# Nanobody mutations against Caldisphaera Gar1

The target was the H/ACA RNA-protein complex protein Gar1 from Caldisphaera.

Target sequence: MYNKKGEVLLPVPSNKKLELLGKPRNIIFNYILVNIENKGLKLKINSNVYDSKFNLIGKISDIIGNVNKPYAVVKLSKDKINMNDVFFVEVKRYWNRYHKR

Starting nanobody, numbered sequentially rather than by an antibody scheme: DVQLQESGGGSVQAGGSLTLSCTASGLTDSNNFMGWYRQAPGKERELIATISDDRNKYYKDSVQGRFIITRDNTGDNTKSTVTLQMNRLKPEDTAVYYCNTRRSPGARQTWGQGTRVTVSS

Predicted structure:
Amino acid sequence: MYNKKGEVLLPVPSNKKLELLGKPRNIIFNYILVNIENKGLKLKINSNVYDSKFNLIGKISDIIGNVNKPYAVVKLSKDKINMNDVFFVEVKRYWNRYHKR
Amino acid sequence: DVQLQESGGGSVQAGGSLTLSCTASGLTDSNNFMGWYRQAPGKERELIATISDDRNKYYKDSVQGRFIITRDNTGDNTKSTVTLQMNRLKPEDTAVYYCNTRRSPGARQTWGQGTRVTVSS
């Protein structure tokens, strides 16, 4: 499936899942800082980030802050962001063993 | 083949309480996200609460402290019941409430049929 620019719409592999990332804090140019509100979340650079309507908003660019209050830096792929929203991030599923029961 | 069954809606006076329930069946390990959305007349559907399979919760600020989401999975993880306890209801909580589950971004998501909540002044 392709958009109007011929770009491949991102497929979602079966081994991936959506996890809560957190609420936006600041926008600086084309980046947004997001509070990491999901304890134990294992973030990777370039993971896709989605809004609450599941639209792609960008990718993880960096993880900053201290170990007790980390922030995700998201490089935005769209211009308009609802700062009253909450964001979700795509992570690998097979590392989450405790929900099997 | 995920199926969602919602219940618990209705009419209540401001300050009252209602409990919404959503039973999901046909789940796989891939359906780790369950949530409640609502849509007031003339407004877009908005996410108000989520709960993951490991019980991480999110609440929209307008419902934080008033709404409580909980989740109970069967032992084989093919069924889940998600409950939204709504306390201290306000007229602005009037909406159709939808249960939702989704395997992953871009994948087909499953919505409930909607349950109407009306809060009178």

All structures and binding outcomes here were computed, not measured.

## Trial 1: F33->Y, S52->H, K57->L

Combining the binder mutations F33->Y in CDR1 with S52->H and K57->L in CDR2 gave a predicted loss. F33 had rested against the target's F54 and F88, K57 had grazed target L20, and binder S52 had no lasting partner. The variant could not be placed reliably, leaving the cause unclear, and the starting design was kept.

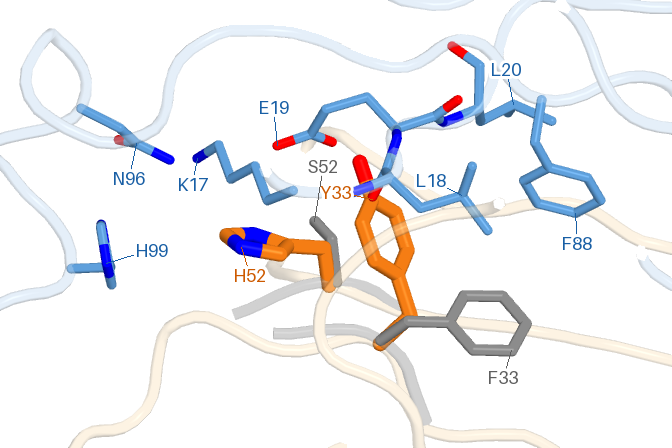
F33->Y and S52->H laid onto the earlier pose near target E19, L20 and F88, with old side chains gray, new ones orange and target residues blue. The close-ups each come from a single predicted structure, whose polar contacts are dashed; the text follows the consensus of the predictions, so the two can differ.

## Trial 2: S30->N, R55->G, S104->A

S30->N in CDR1, R55->G in CDR2 and S104->A in CDR3 left predicted affinity about the same. Like the serines before them, N30 and A104 only skimmed the target, around S14, and position 55 stayed free. These peripheral mutations were not carried forward.

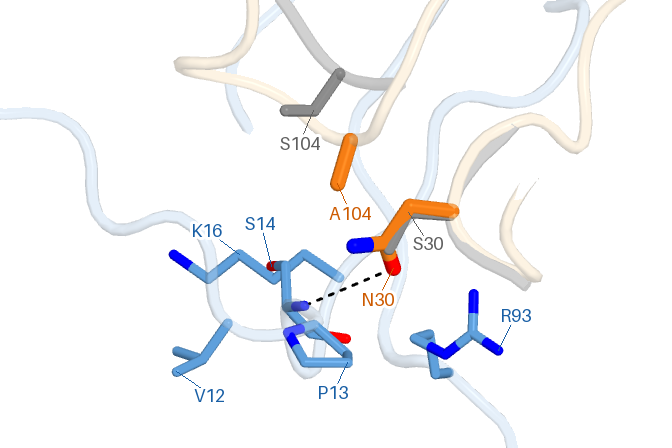
S30->N and S104->A near target P13, S14, K16 and R93, with the old binder laid onto the new pose.

## Trial 3: F33->Y

Made alone in the starting design, F33->Y was expected to reduce affinity and was dropped. Phenylalanine had lain against target F54 and F88, whereas the tyrosine variant had no dependable pose. In this background, the added hydroxyl may have lacked a hydrogen-bond partner among those nonpolar rings.

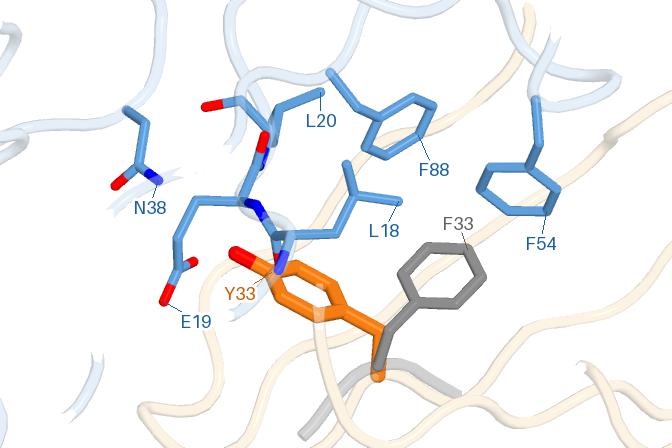
F33->Y laid onto the earlier pose near target L20, F54 and F88.

## Trial 4: R103->K

The modelled interaction held steady with R103->K in CDR3. Arginine had brushed target K16, K17 and L18, while lysine brushed P11 instead, and binder N56 lost its hydrogen bond to target N38. Neither positive side chain found a firm partner, and the mutation was not kept.

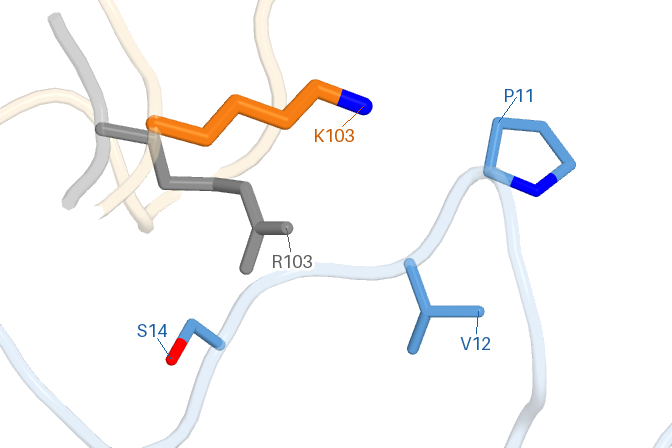
R103->K beside target P11, V12 and S14.

## Trial 5: N32->V, R102->N, R103->I

N32->V in CDR1, together with R102->N and R103->I in CDR3, weakened the modelled interaction. N32 had leaned on target K17 and hydrogen-bonded to the L18 backbone, R102 had met target F54, and R103 had made only glancing contact. Valine's side chain cannot form that hydrogen bond, which may have mattered, but the pose was uncertain and no mutation was isolated. All were discarded.

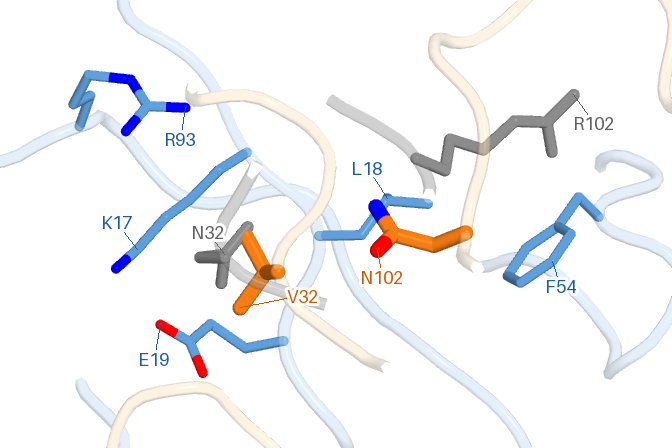
N32->V and R102->N with target K17, L18 and F54.

## Trial 6: F33->E, N56->F, S104->G

F33->E, N56->F and S104->G, one in each CDR, produced a predicted loss and were set aside. No trustworthy pose emerged. Glutamate plausibly suited the target's F54 and F88 poorly, since burying a charge is costly, and F56 could not repeat the side-chain hydrogen bond to target N38. S104 had only grazed target K16.

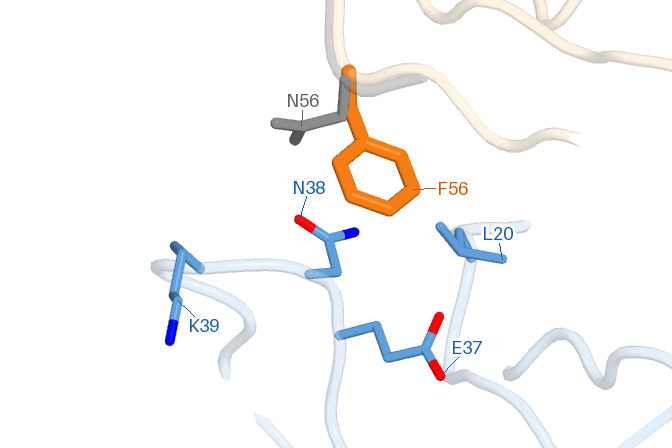
N56->F laid onto the earlier pose near target L20, E37 and N38.

## Trial 7: S30->Q, N56->Q, N100->D

Predicted affinity hardly moved with S30->Q in CDR1, N56->Q in CDR2 and N100->D in CDR3. The longer glutamines reached further: Q30 settled against target S14, and Q56 lay against target L20 and N38 while keeping the hydrogen bond to N38. Position 100 still only skimmed target F54. The added contact brought no evident benefit, so the starting design remained the best design so far.

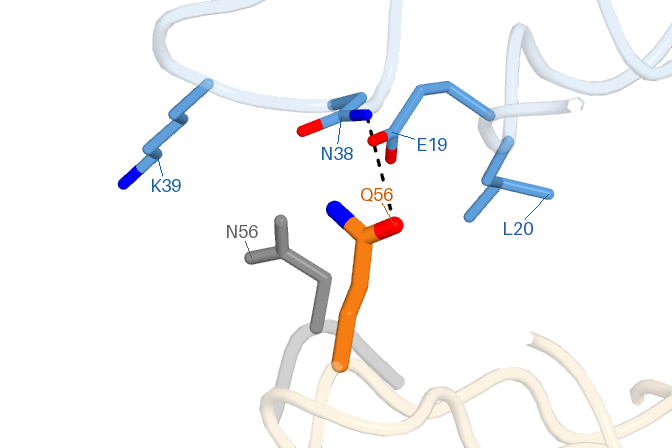
N56->Q beside target E19, L20 and N38.

## Trial 8: D29->F, R102->F, R103->D

D29->F in CDR1, with R102->F and R103->D in CDR3, gave a predicted gain, and all were carried forward. Position 29 exchanged a backbone hydrogen bond to target R93 for ring contact with target P13. F102 kept the arginine's contact with target F54 and also reached L18. Where R103 had only brushed the surface, D103 formed a salt bridge with target R93 and a main-chain hydrogen bond with the target's L18 backbone.

A less positive CDR3 probably suited this surface, where hydrophobic residues sat next to basic ones, although the credit belonged to the set as a whole.

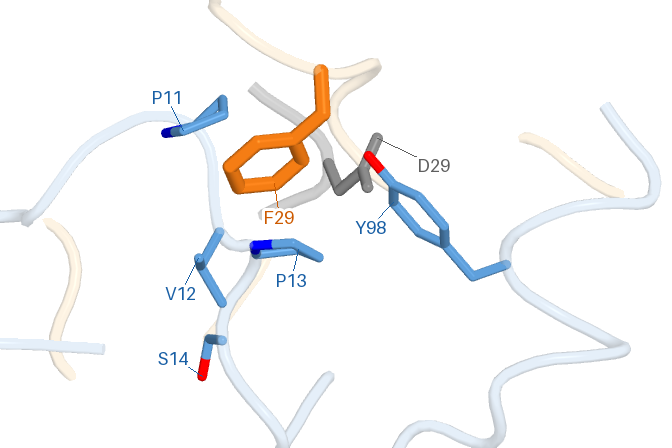
D29->F near target P11, P13 and Y98, with the old binder laid onto the new pose.

## Trial 9: F33->Y

In the updated design, F33->Y was expected to enhance affinity and was adopted. Here F33 had faced target E19, L20 and F88, rather than F54 and F88. Y33 stayed against E19 and L20 and added hydrogen bonds to E19 and the L20 backbone. Binder D54 no longer sat near the like-charged target E19, though F102 lost contact with target L18.

The same mutation had been a predicted loss in trial 3. The mutations of trial 8 had apparently shifted the ring to where a hydroxyl could find partners.

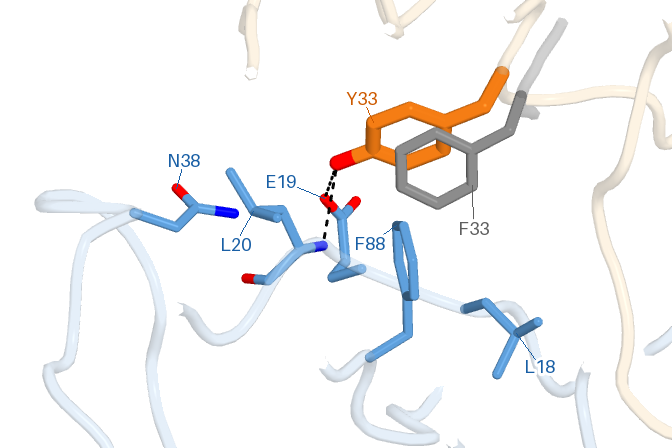
F33->Y with target L18, E19, L20 and F88.

## Trial 10: N31->S, Y58->D, F102->V

With N31->S in CDR1, Y58->D in CDR2 and F102->V in CDR3, the modelled interaction got much weaker. N31 had no stable contact, but Y58 had covered target L20, K23 and V86, and F102 had met target F54 and F88. Removing both rings probably stripped away much of the nonpolar contact, though the variant's placement was unresolved. It was rejected.

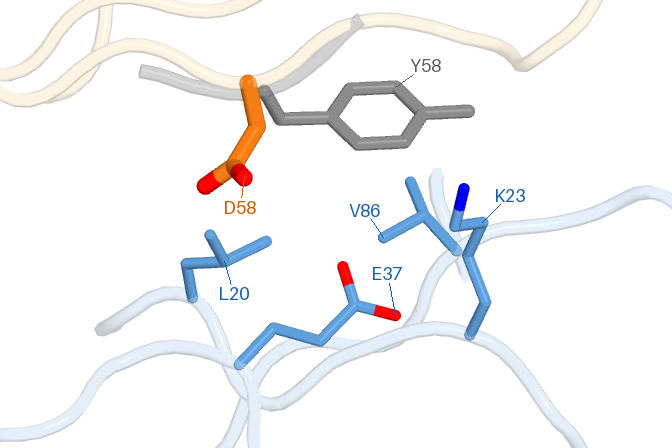
Y58->D laid onto the earlier pose near target L20, K23 and V86.

## Trial 11: S30->T, Y59->F, F102->M

A predicted loss followed from S30->T, Y59->F and F102->M, so none was kept. Position 30 still grazed target R93, and position 59 in CDR2 stayed off the interface. M102 held on to target F54 but not F88, and D103 lost its backbone hydrogen bond to target L18. These changes suggested, without isolating it, that flexible methionine supported CDR3 less well than a flat ring.

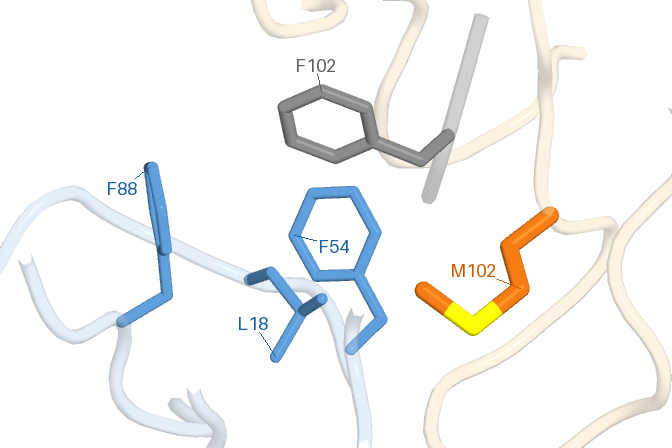
F102->M beside target L18, F54 and F88.

## Trial 12: N32->K, Y33->I, Y58->N

N32->K, Y33->I and Y58->N were expected to reduce affinity sharply and were discarded. N32 and Y33 had hydrogen-bonded to the target backbone at L18 and L20, while Y58 had lain across target L20, K23 and V86. No reliable pose was found, but the likely cost was losing well-placed polar groups and aromatic surface at once.

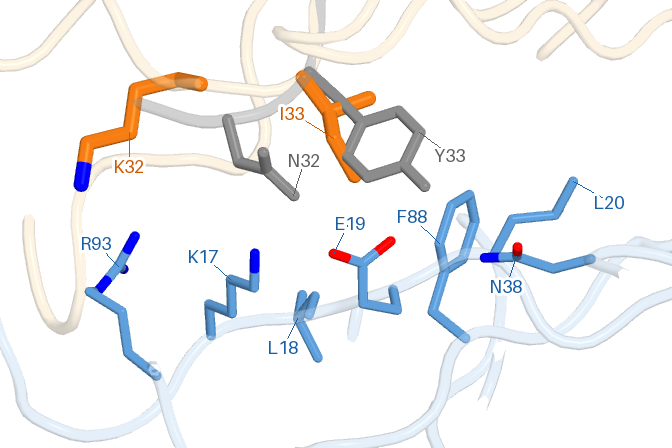
Y33->I and N32->K laid onto the earlier pose near target K17, L18, E19 and L20.

## Trial 13: N31->I, D54->S, S104->A

With N31->I in CDR1, D54->S in CDR2 and S104->A in CDR3, the modelled interaction got stronger, making this the best design so far. The new side chains touched the target only lightly: I31 at R93 and S54 at K17, both from previously free positions, and A104 at S14 and K16, which serine had also brushed.

Elsewhere, the S30 backbone gained a hydrogen bond to target R93, and Y33 and F102 closed onto target L18, while Y33 left target E19 and F29 left target H99. The benefit may therefore have been indirect, and no single mutation explained it.

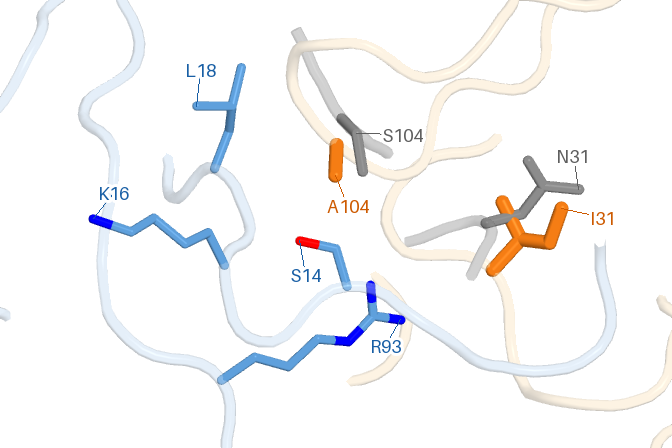
S104->A and N31->I with target S14, K16, L18 and R93.

## Trial 14: N32->G, Y58->P, F102->I

N32->G, Y58->P and F102->I caused a large predicted loss and were not retained. They removed the amide that had bonded to the target's L18 backbone, the ring over target L20 and V86, and the ring against target L18 and F54. Glycine and proline may also have disturbed the binder's backbone, but the pose was too uncertain to tell.

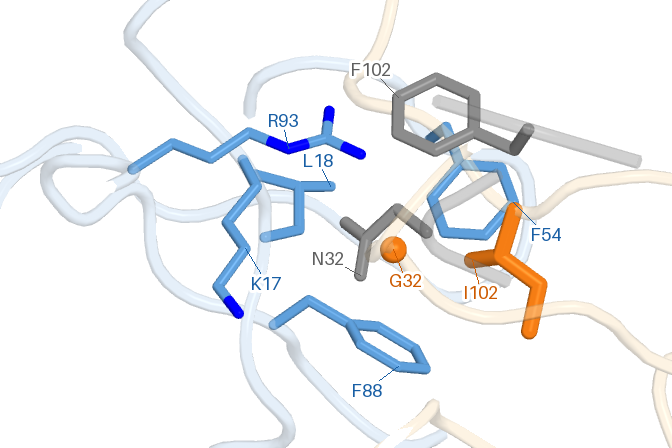
F102->I and N32->G laid onto the earlier pose near target K17, L18 and F54.

## Trial 15: S30->G, Y33->R, F102->Y

The set S30->G, Y33->R and F102->Y was expected to reduce affinity and was dropped. G30 preserved the backbone bond to target R93, and Y102 still met target L18 and F54. R33 stayed against target F88, moved its hydrogen bond from the target's L20 backbone to that of L18, and formed a salt bridge with target E19.

These contacts did not clearly explain the result. Binder D53 now lay close to target E19, so repulsion may have offset the new charge pair.

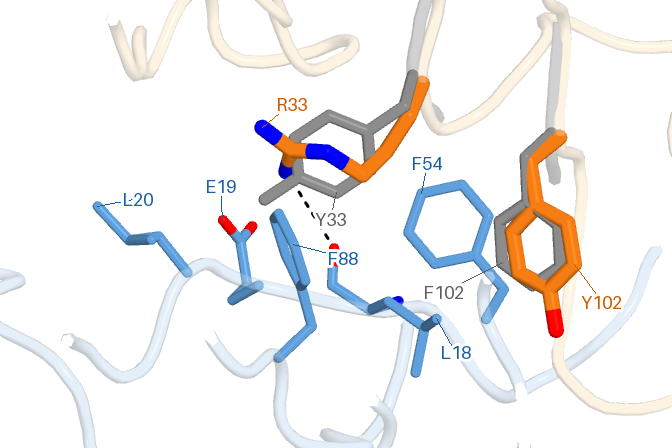
Y33->R and F102->Y with target L18, E19, F54 and F88.

## Trial 16: A107->G

A107->G in CDR3 made no appreciable difference to predicted affinity. Neither residue engaged the target, and although binder P105 gained contact with target K16 and K17, the mutation was not adopted.

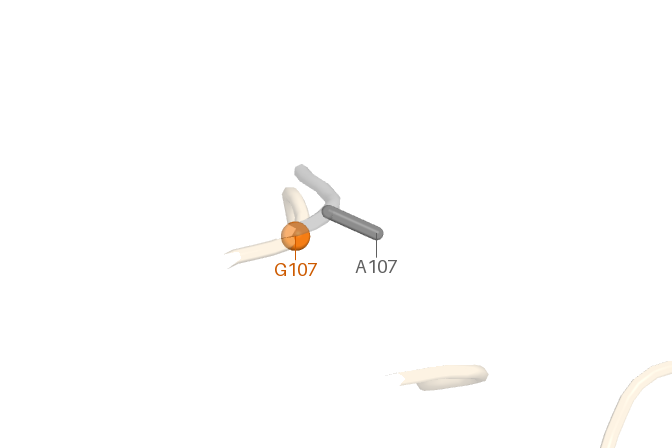
A107->G, with no target residue close enough to be drawn.

## Trial 17: R55->G

On its own, R55->G left the modelled interaction essentially unchanged. This CDR2 position had no lasting contact before or after, although P105 picked up target K16. The arginine seemed dispensable, but the best design so far stayed as it was.

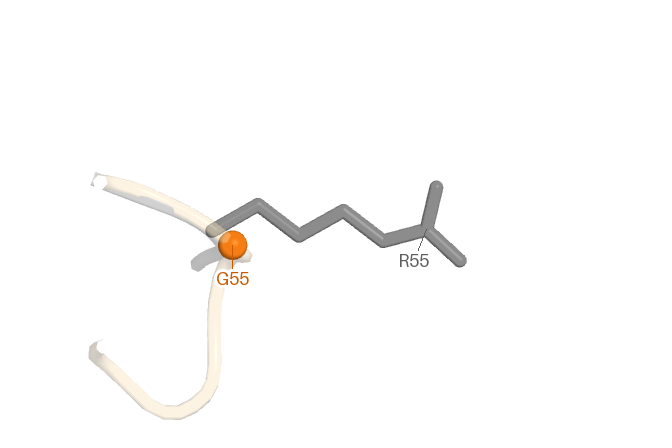
R55->G, with no target residue within drawing range.

## Trial 18: T28->V, R55->G, K57->P

T28->V in CDR1, with R55->G and K57->P in CDR2, yielded a predicted gain, and the set was kept. T28 had hydrogen-bonded to the target's P11 backbone and K57 had grazed target L20, yet none of the new residues held a steady contact. Instead, S30 gained contact with target W95, Y33 with target F54, and P105 with target K16. The salt bridges from E44 to target K53 and from D103 to target R93 disappeared.

A change in loop shape may have reseated the binder. Since R55->G alone had been neutral, the gain probably required at least one of the other mutations.

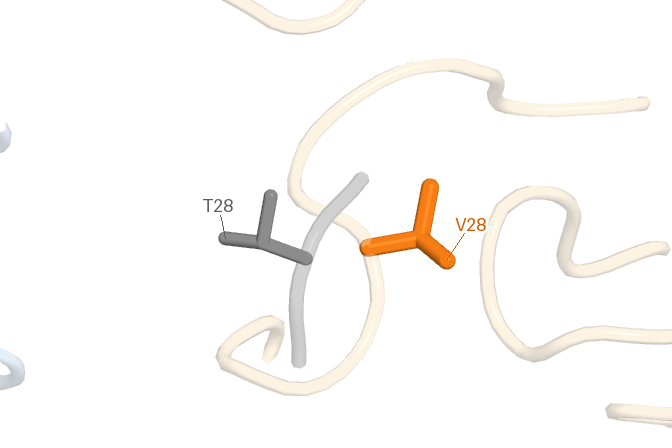
T28->V, with the old binder laid onto the new pose and no target residue near enough to be drawn.

## Final design

The design from trial 18 was the best overall, with a large predicted gain over the start. It carried T28->V, D29->F, N31->I, F33->Y, D54->S, R55->G, K57->P, R102->F, R103->D and S104->A.

Final sequence: DVQLQESGGGSVQAGGSLTLSCTASGLVFSINYMGWYRQAPGKERELIATISDSGNPYYKDSVQGRFIITRDNTGDNTKSTVTLQMNRLKPEDTAVYYCNTFDAPGARQTWGQGTRVTVSS

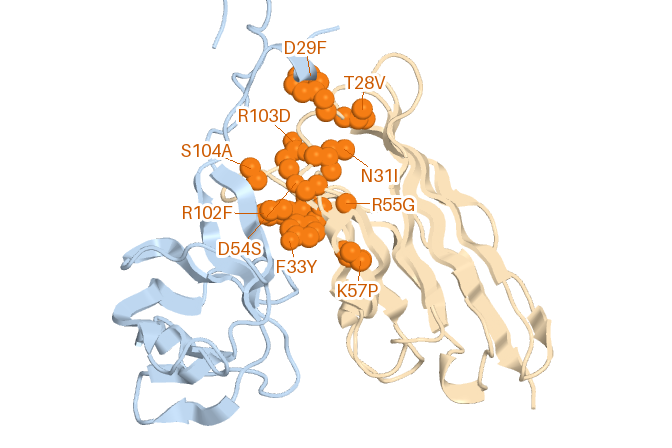
The whole final complex, with the target pale blue, the binder pale orange and side chains that differ from the start as orange spheres.

## What the predictions favored

The confidently modelled final interface favored aromatic binder side chains on Gar1's nonpolar residues: Y33 against target L18, F54 and F88, F102 against L18 and F54, and Y58 against V86. Binder L27, F29, L47 and P105 extended this contact.

The predictions also favored polar groups that reached the target's backbone, with N32 bonding to L18, Y33 to L20 and framework Y37 to S52. Acidic residues suited the target's lysines, with D53 pairing with K17 and D61 with K23. Binder S30 and D103 held target R93 through their backbones.

The changes to avoid were non-aromatic residues at binder positions 33, 58 and 102 in place of their rings, and replacements of N32. Every such variant gave a predicted loss, although each carried other mutations too. An extra contact or salt bridge did not guarantee a predicted gain, and tyrosine at position 33 was favored only after the surrounding loops had changed.